# A minibinder on the strand-and-loop surface of a DUF2147 protein

The binder covered a patch of β-strands and adjoining loops on a DUF2147 domain-containing protein from Alkanindiges. Aromatic and aliphatic side chains lay there among small glycines and several charged groups. All structures and binding outcomes described here were predicted by computer, not measured.

Target sequence: MNIKVLTNSLLVMAALFYSPALFASNAIVGKWKVVDSKSGVVKSISEVTEEPDGTFSVKIDRFVNSLRKENPYCTKCPPPFHNKPLLGLKLVWGLKPGSKPNEYINGYALDIDSGKIYRGKAKLSDDGRRLKMRGYVGTSVLGRTEVWIRADE

Starting binder, 90 residues: DLSPEDKKKLKELFEGLKYQFRDFPKPLKIAKEIEKEPDIDKKFKGLLKFLKILKKKAEKDPDSKKDLEKMVKGAQKLINMVKKIIKRRQ

Predicted starting complex, target first:
Amino acid sequence: MNIKVLTNSLLVMAALFYSPALFASNAIVGKWKVVDSKSGVVKSISEVTEEPDGTFSVKIDRFVNSLRKENPYCTKCPPPFHNKPLLGLKLVWGLKPGSKPNEYINGYALDIDSGKIYRGKAKLSDDGRRLKMRGYVGTSVLGRTEVWIRADE
Amino acid sequence: DLSPEDKKKLKELFEGLKYQFRDFPKPLKIAKEIEKEPDIDKKFKGLLKFLKILKKKAEKDPDSKKDLEKMVKGAQKLINMVKKIIKRRQ
């Protein structure tokens, strides 16, 4: 009598019940259309990357329909960003996976217009197509949210 | 006669309020004027008036209601902090 067949069937059923909901912590990675909330116009393409320390950062990949071509430098920014080129500037950093799937917390965001640094968090939509980027001061109630749309390259 | 901790927290909350309103010239101007007011009791009264204006506008403008209600929540947070400061001084 061959018992191995019953054991394999039980292990398969157990794996289905005990399979963790493994969400890739890097689902945020890729390129995103940054949309102006008032006009609905795409301002730029940003790129989210995973850093060696497991945090996520955002850089400006390119500008679209933006006056930034006229002033391509971070002229109002503090060190170490002062007068750095805006293209490729890492303006969001330190985002960590949160306790819930698709949440990213405890980051920092540079506002290139004012030079101020805010706390940052993000939430990825269930379909992975939208990214809510929120900057805030002190409490998350005192903040601003942008919705970025995944760019298919 | 604010403590250093209260001064720091109040500054932080006003910075957050101004950040929240940065694309709305009229509310932003009002927030800056209230921030400049040195008398804590007048500052509180100014914040209460500002809250009433935001609430009234939210009721009249359904297209902007969600954004205005977020601004109301922000203004309320600042009002609550100033109220705590006033109660500690009495």
């Amino acid at each position: 009598m061959n018992i191995k067949v019953l054991t394999n069937s039980l292990l398969v059923m157990a794996a289905l019940f005990y399979s963790p909901a493994l969400f890739a912590s890097n689902a945020i990675v890729g390129k995103w259309k940054v949309v102006d909330s008032k006009s609905g116009v795409v301002k730029s393409i940003s790129e989210v990357t995973e850093e060696p320390d497991g945090t996520f950062s955002v850089k400006i990949d390119r500008f679209v329909n933006s006056l930034r071509k006229e002033n391509p430098y971070c002229t109002k920014c503090p060190p170490p960003f002062h007068n750095k080129p805006l293209l490729g500037l890492k303006l969001v950093w330190g985002l960590k996976p949160g306790s819930k799937p698709n949440e990213y917390i405890n980051g920092y965001a540079l506002d290139i217009d004012s030079g101020k640094i805010y706390r940052g968090k993000a939430k990825l939509s269930d379909d992975g197509r939208r990214l809510k980027m929120r900057g805030y001061v002190g409490t998350s109630v005192l903040g601003r949210t942008e919705v970025w749309i995944r760019a298919d390259e | 006669d604010l403590s250093p901790e209260d001064k720091k927290k109040l500054k932080e909350l006003f910075e957050g309020l101004k950040y929240q309103f940065r694309d709305f010239p009229k509310p932003l101007k009002i927030a800056k004027e209230i921030e400049k007011e040195p008398d804590i009791d007048k500052k509180f009264k100014g914040l209460l008036k500002f809250l009433k204006i935001l609430k009234k506008k939210a009721e009249k403008d359904p297209d902007s209601k969600k954004d205005l209600e977020k601004m109301v929540k922000g203004a309320q947070k600042l009002i609550n902090m100033v109220k705590k400061i006033i109660k500690r001084r009495q």

Each candidate was made from the incumbent, the best design up to that point, and compared with it. All changes were to the binder.

## Helix 1 and the adjoining loop

Candidate 1 combined Leu13Trp and Tyr19Glu in helix 1. Leu13 had rested on target Leu142, and Tyr19 against target Tyr118, Gly135, Gly143 and Arg144. It was predicted to underperform the incumbent. No reliable binding geometry emerged. Glycines leave room for a side chain to lie close to a strand, and a charged glutamate was probably a poor cover for them, although the bulky tryptophan may also have interfered.

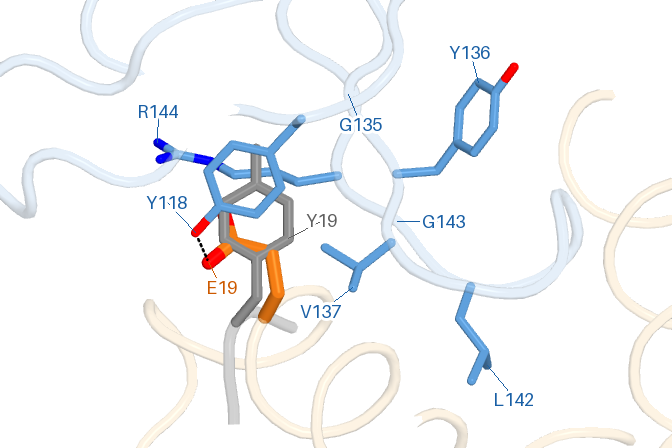
Tyr19Glu near target Tyr118, Gly135, Gly143 and Arg144, with the old side chain gray, the new one orange and target residues blue. The close-ups each come from a single predicted structure, whose polar contacts are dashed; only those that persist from model to model count as bonds in the text.

Candidate 2 carried Tyr19Glu, Asp23Glu, Lys73Leu and Lys77Leu. Loop residue Asp23 had formed a salt bridge with target Arg144; in helix 4, Lys73 had grazed target Val141 and Lys77 had leaned on target Thr139. The modelled complex seemed more loosely bound. Its arrangement was uncertain, with the charge at position 19 again a plausible cause.

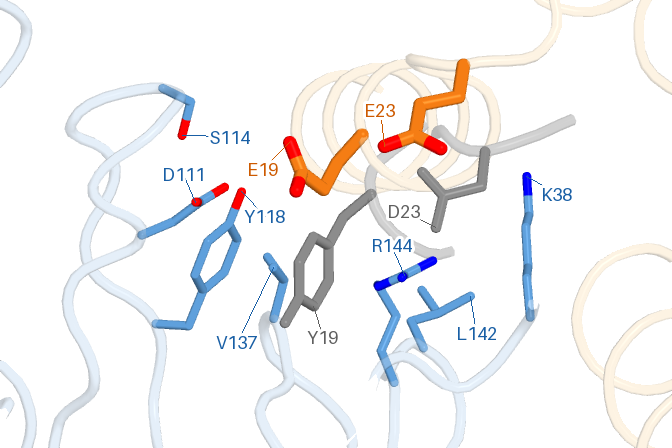
Tyr19Glu and Asp23Glu overlaid on the earlier pose, near target Tyr118 and Arg144.

Candidate 3 paired Tyr19Thr with Lys77Leu, replacing the ring over the target's glycines and the lysine on its Thr139. The pair weakened predicted binding. The binder could not be placed with confidence; a short, β-branched threonine may have covered too little of the strands.

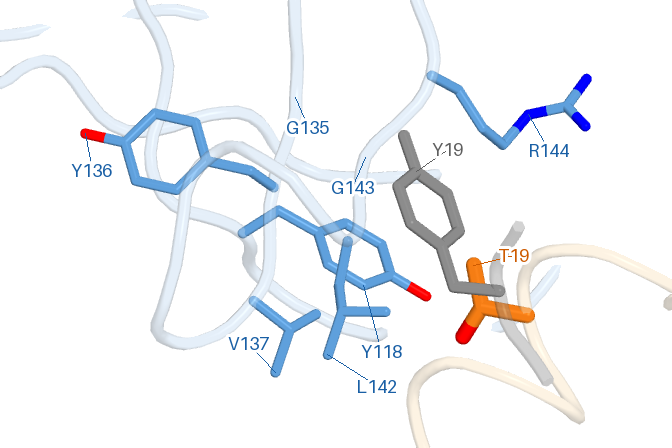
Tyr19Thr overlaid on the earlier pose, near target Tyr118, Gly135 and Gly143.

Candidate 4 introduced Glu12Phe, Tyr19Trp, Asp23Gln and Lys77Thr. Besides the contacts already described, this involved Glu12, which had brushed target Val137 and Gly138. In the model, the set appeared to compromise binding. No dependable pose resulted. Tryptophan may have been too large for the site, and neutral glutamine could not preserve a salt bridge.

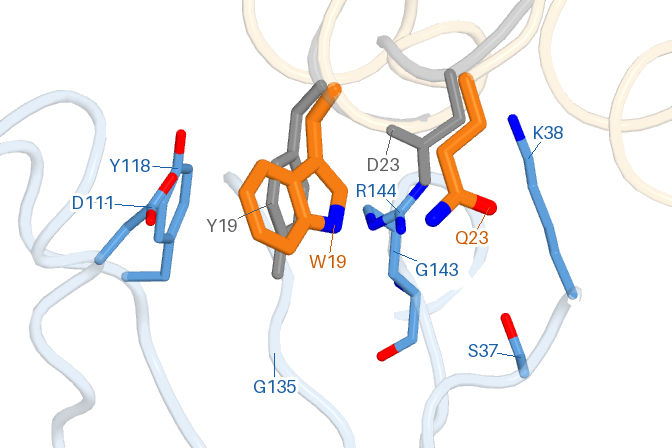
Tyr19Trp and Asp23Gln overlaid on the earlier pose, near target Tyr118, Gly143 and Arg144.

Candidate 5 comprised Leu17Phe, Gln20Glu, Arg22Ala and Asp23Ser. Leu17 had just reached target Leu142, and Gln20 had hydrogen-bonded to the backbone of target Val141. Arg22 had paired with target Asp111 while lying against target Arg144, Asp23's partner, despite their like charges. The set was predicted to be affinity-reducing. The pose was unresolved, perhaps because the loop had lost both salt-bridging side chains.

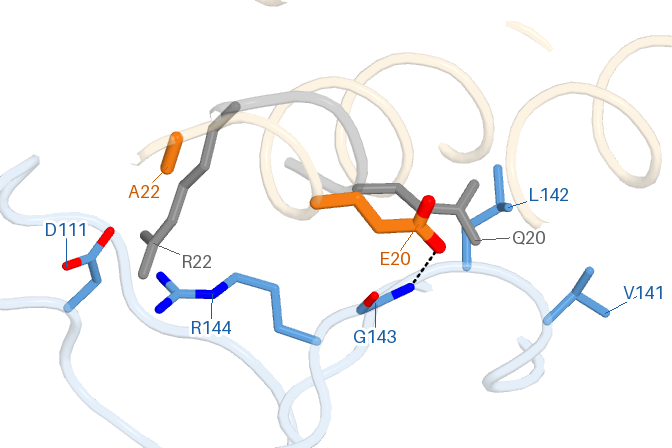
Gln20Glu and Arg22Ala near target Asp111, Val141 and Arg144.

Candidate 6 combined Lys18Glu in helix 1 with Phe44Ile in helix 3; neither original residue had touched the target consistently. The pair was predicted to be beneficial for binding and was carried forward. The new residues made no steady contact either. Elsewhere, binder Leu17 settled on target Leu142, and binder Leu78 on target Val141 and Leu142, while Leu13's packing, Gln20's hydrogen bond and Lys77's packing faded. The helices may have shifted, but the contacts did not reveal which change was responsible.

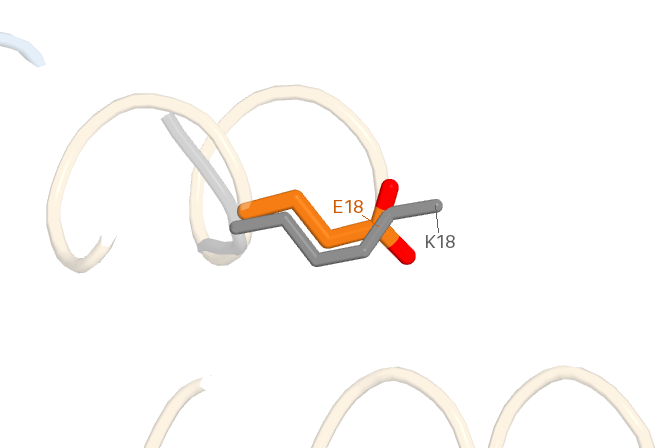
Lys18Glu, with no target residue close enough to be drawn.

Candidate 7 carried Glu12Leu, Leu17Lys, Tyr19Phe and Asp23Phe. In the incumbent, Glu12 lay on target Val137 and Leu17 on target Leu142, while Tyr19 and Asp23 kept their original partners. It was predicted to underperform the incumbent by a wide margin. No trustworthy complex was obtained. Placing a charge against a leucine and removing the acid beside an arginine were both likely costs.

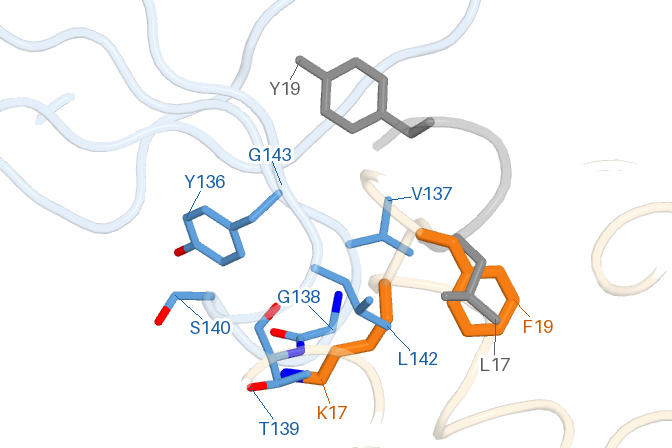
Tyr19Phe and Leu17Lys overlaid on the earlier pose, near target Val137, Leu142 and Gly143.

Candidate 8 introduced Glu12Ile, Tyr19Phe, Gln20Leu and Asp23Gln. Three of these positions recurred from candidate 7, and Gln20 now only skimmed target residues 141–144. The computed complex seemed far more loosely bound. Its geometry was unclear. Phenylalanine lacks only tyrosine's hydroxyl, so the missing Asp23 charge was at least as plausible a cause.

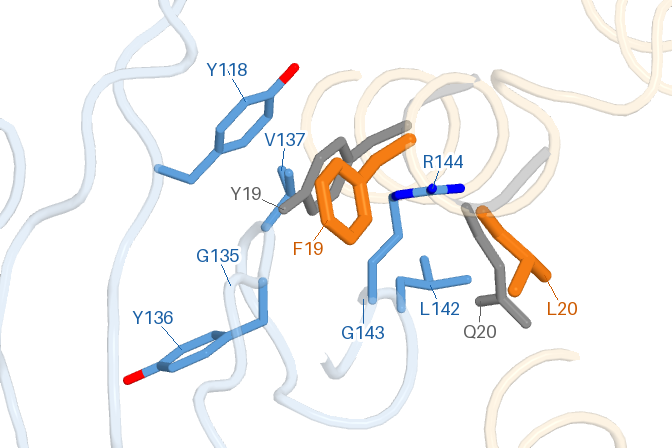
Tyr19Phe and Gln20Leu overlaid on the earlier pose, near target Tyr118, Leu142 and Gly143.

## Contacts around target Arg144 and Val141

Candidate 9 comprised Leu13Phe, Arg22Glu, Gly74Gln and Lys77Asn. Arg22 had bridged to target Asp111; the others had only glancing contacts with target Thr139, Val141 or Leu142. The set weakened predicted binding. The binder found no definite position. Glutamate might have suited target Arg144, but would be expected to repel Asp111.

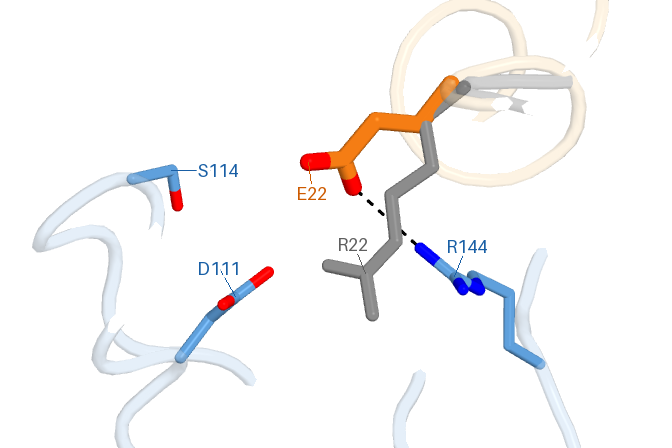
Arg22Glu near target Asp111, Ser114 and Arg144.

Candidate 10 paired Arg22Leu with Lys77Leu, replacing the partner of target Asp111 and a lysine that grazed target Thr139 and Val141. In the prediction, this appeared to compromise binding. The pose was again doubtful. Leucine removed the like-charge pairing with target Arg144, but the lost salt bridge probably mattered more.

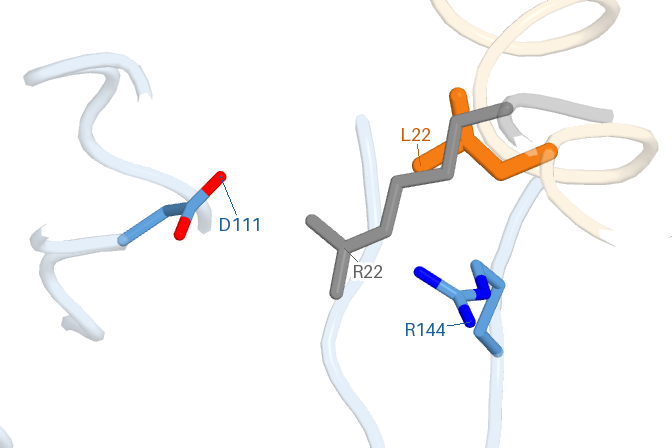
Arg22Leu near target Asp111 and Arg144.

Candidate 11 carried Glu12Asp, Tyr19Thr, Gln20Val and Arg22Tyr, at positions that had contacted the target from Val137 across the strands to Asp111. It was classed as strongly affinity-reducing in the model. No credible placement emerged. The Arg22 charge was gone, and two β-branched residues may have unsettled helix 1.

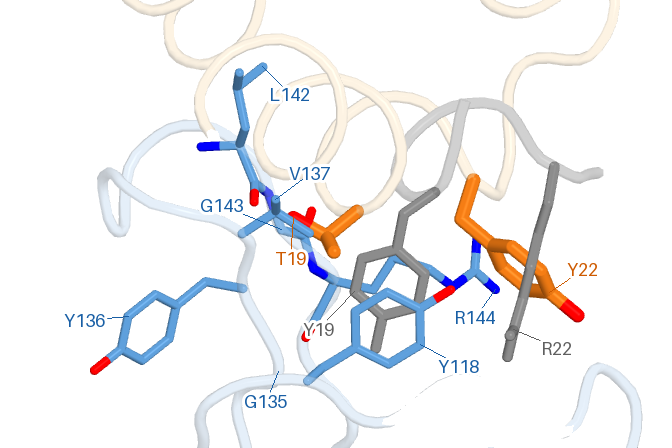
Tyr19Thr and Arg22Tyr overlaid on the earlier pose, near target Tyr118, Gly143 and Arg144.

Candidate 12 combined Glu12Arg, Tyr19Lys, Gln20Glu and Leu78Val, altering the helix 1 residues on target Val137 and the strands, and the helix 4 leucine on target Val141 and Leu142. The set was predicted to be highly detrimental to binding. Its contacts could not be assigned. Lysine may have been repelled by target Arg144, and valine may have been too short.

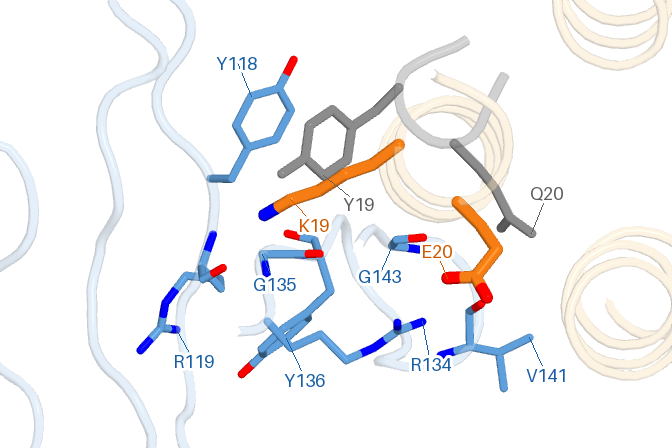
Tyr19Lys and Gln20Glu overlaid on the earlier pose, near target Tyr118, Arg134 and Gly143.

Candidate 13 changed only helix 4, with Lys77Gly and Leu78Thr. Lys77 had been peripheral, whereas Leu78 had covered target Val141 and Leu142. It was predicted to fall far short of the incumbent. No convincing pose remained. Threonine offers less nonpolar surface than leucine, and glycine may have loosened the helix.

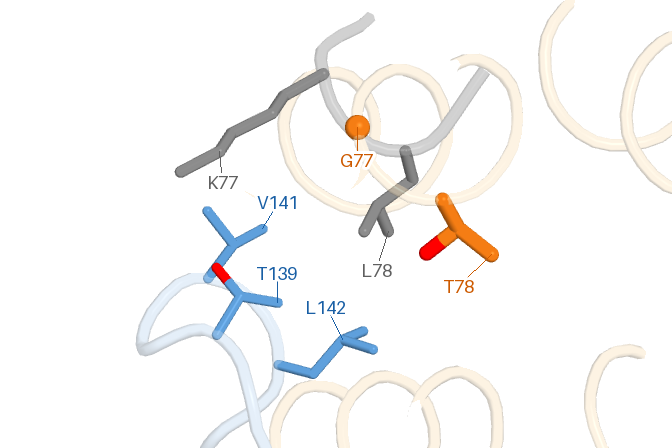
Leu78Thr and Lys77Gly overlaid on the earlier pose, near target Thr139, Val141 and Leu142.

## The interface and its margins

Candidate 14 comprised Glu12Ser, Leu13Phe, Asp23Glu and Lys77Arg. Glu12 had packed against target Val137 and Asp23 had paired with target Arg144, while Leu13 and Lys77 made marginal contacts. The modelled complex seemed much more loosely bound. Its pose was indeterminate. Glutamate kept the charge at position 23, so the salt bridge may have depended on side-chain length, although the other changes could equally have been responsible.

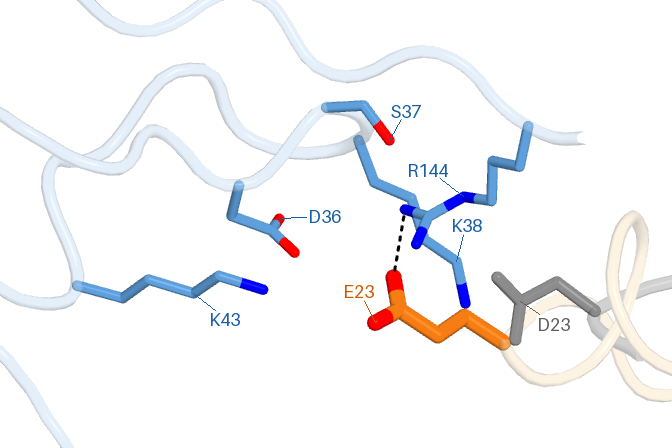
Asp23Glu near target Lys38, Lys43 and Arg144.

Candidate 15 introduced Pro27Ala in helix 2, Lys65Met and Met71Gly in a loop, and Asn80Asp in helix 4. None of the original residues had lasting target contacts. The set greatly strengthened predicted binding and became the incumbent. The replacements also lacked steady contacts, but binder Glu18 gained a salt bridge with target Lys116, binder Glu12 reached target Gly138, and the backbone of binder Asp67 hydrogen-bonded to target Arg134. A flexible Gly71 may have helped its loop fit the target, though no change was tested alone.

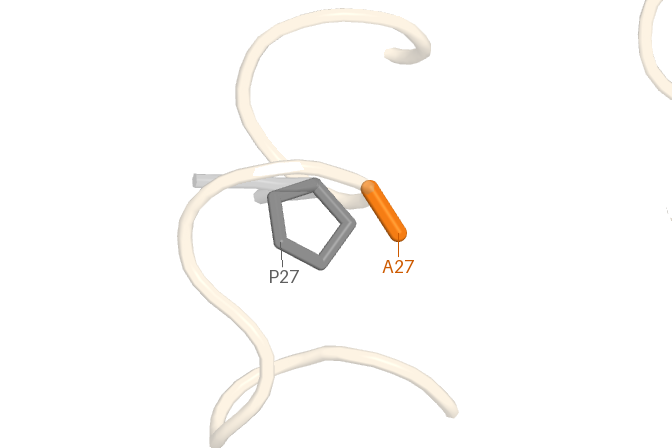
Pro27Ala, with no target residue close enough to be drawn.

Candidate 16 paired Glu15Val with Tyr19Leu. Glu15, originally salt-bridged to target Lys116, now only brushed target Val137; Tyr19 still covered the strands. The pair appeared neutral for predicted binding, and the incumbent was retained. Val15 packed against target Val137, and Leu19 kept target Tyr118, Gly143 and Arg144 but not Gly135. Binder Glu69 lost its packing and salt bridge with target Arg134. The added nonpolar contact may have offset these losses.

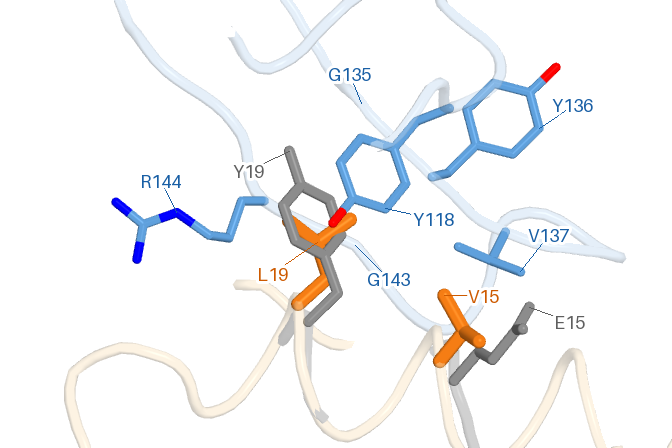
Tyr19Leu and Glu15Val near target Tyr118, Val137, Gly143 and Arg144.

## What the target wants from a binder

The best design overall was candidate 15, whose interface was predicted with confidence. It carried Lys18Glu, Pro27Ala, Phe44Ile, Lys65Met, Met71Gly and Asn80Asp.

Final sequence: DLSPEDKKKLKELFEGLEYQFRDFPKALKIAKEIEKEPDIDKKIKGLLKFLKILKKKAEKDPDSMKDLEKGVKGAQKLIDMVKKIIKRRQ

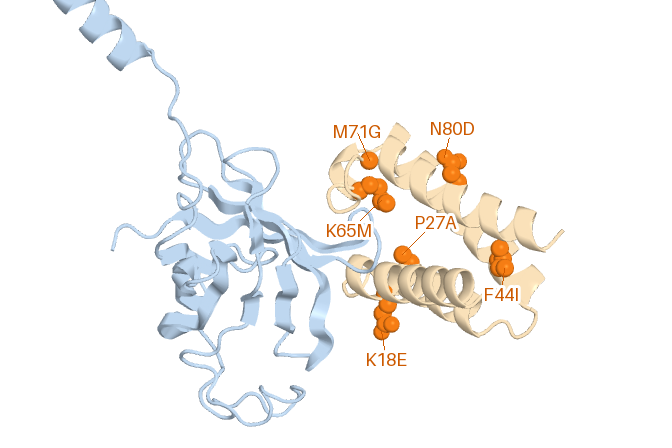
The final complex, with the target pale blue, the binder pale orange and side chains differing from the start as orange spheres.

The predictions favored tyrosine at binder position 19, over target Tyr118, Gly135 and Gly143; leucine was tolerated there alongside Val15. They favored leucines at 17 and 78 for the target's nonpolar Val141–Leu142 patch, with Glu12 against target Val137 and Gln20 hydrogen-bonding to the backbone of target Gly143.

Around these, the models favored complementary charges: binder Arg22 for target Asp111, Asp23 for target Arg144, Glu18 for target Lys116, and Glu69 for target Lys121 and Arg134. Binder Asp67 and Leu68 added contacts with target Thr145 and Val141, respectively.

The predictions argued against charged or small polar residues at 19, a charge at 17, shorter side chains at 78, and any replacement tried at 22 or 23, although these were only seen in combinations. Both predicted gains came from changing residues without steady target contacts while keeping the main contacting side chains.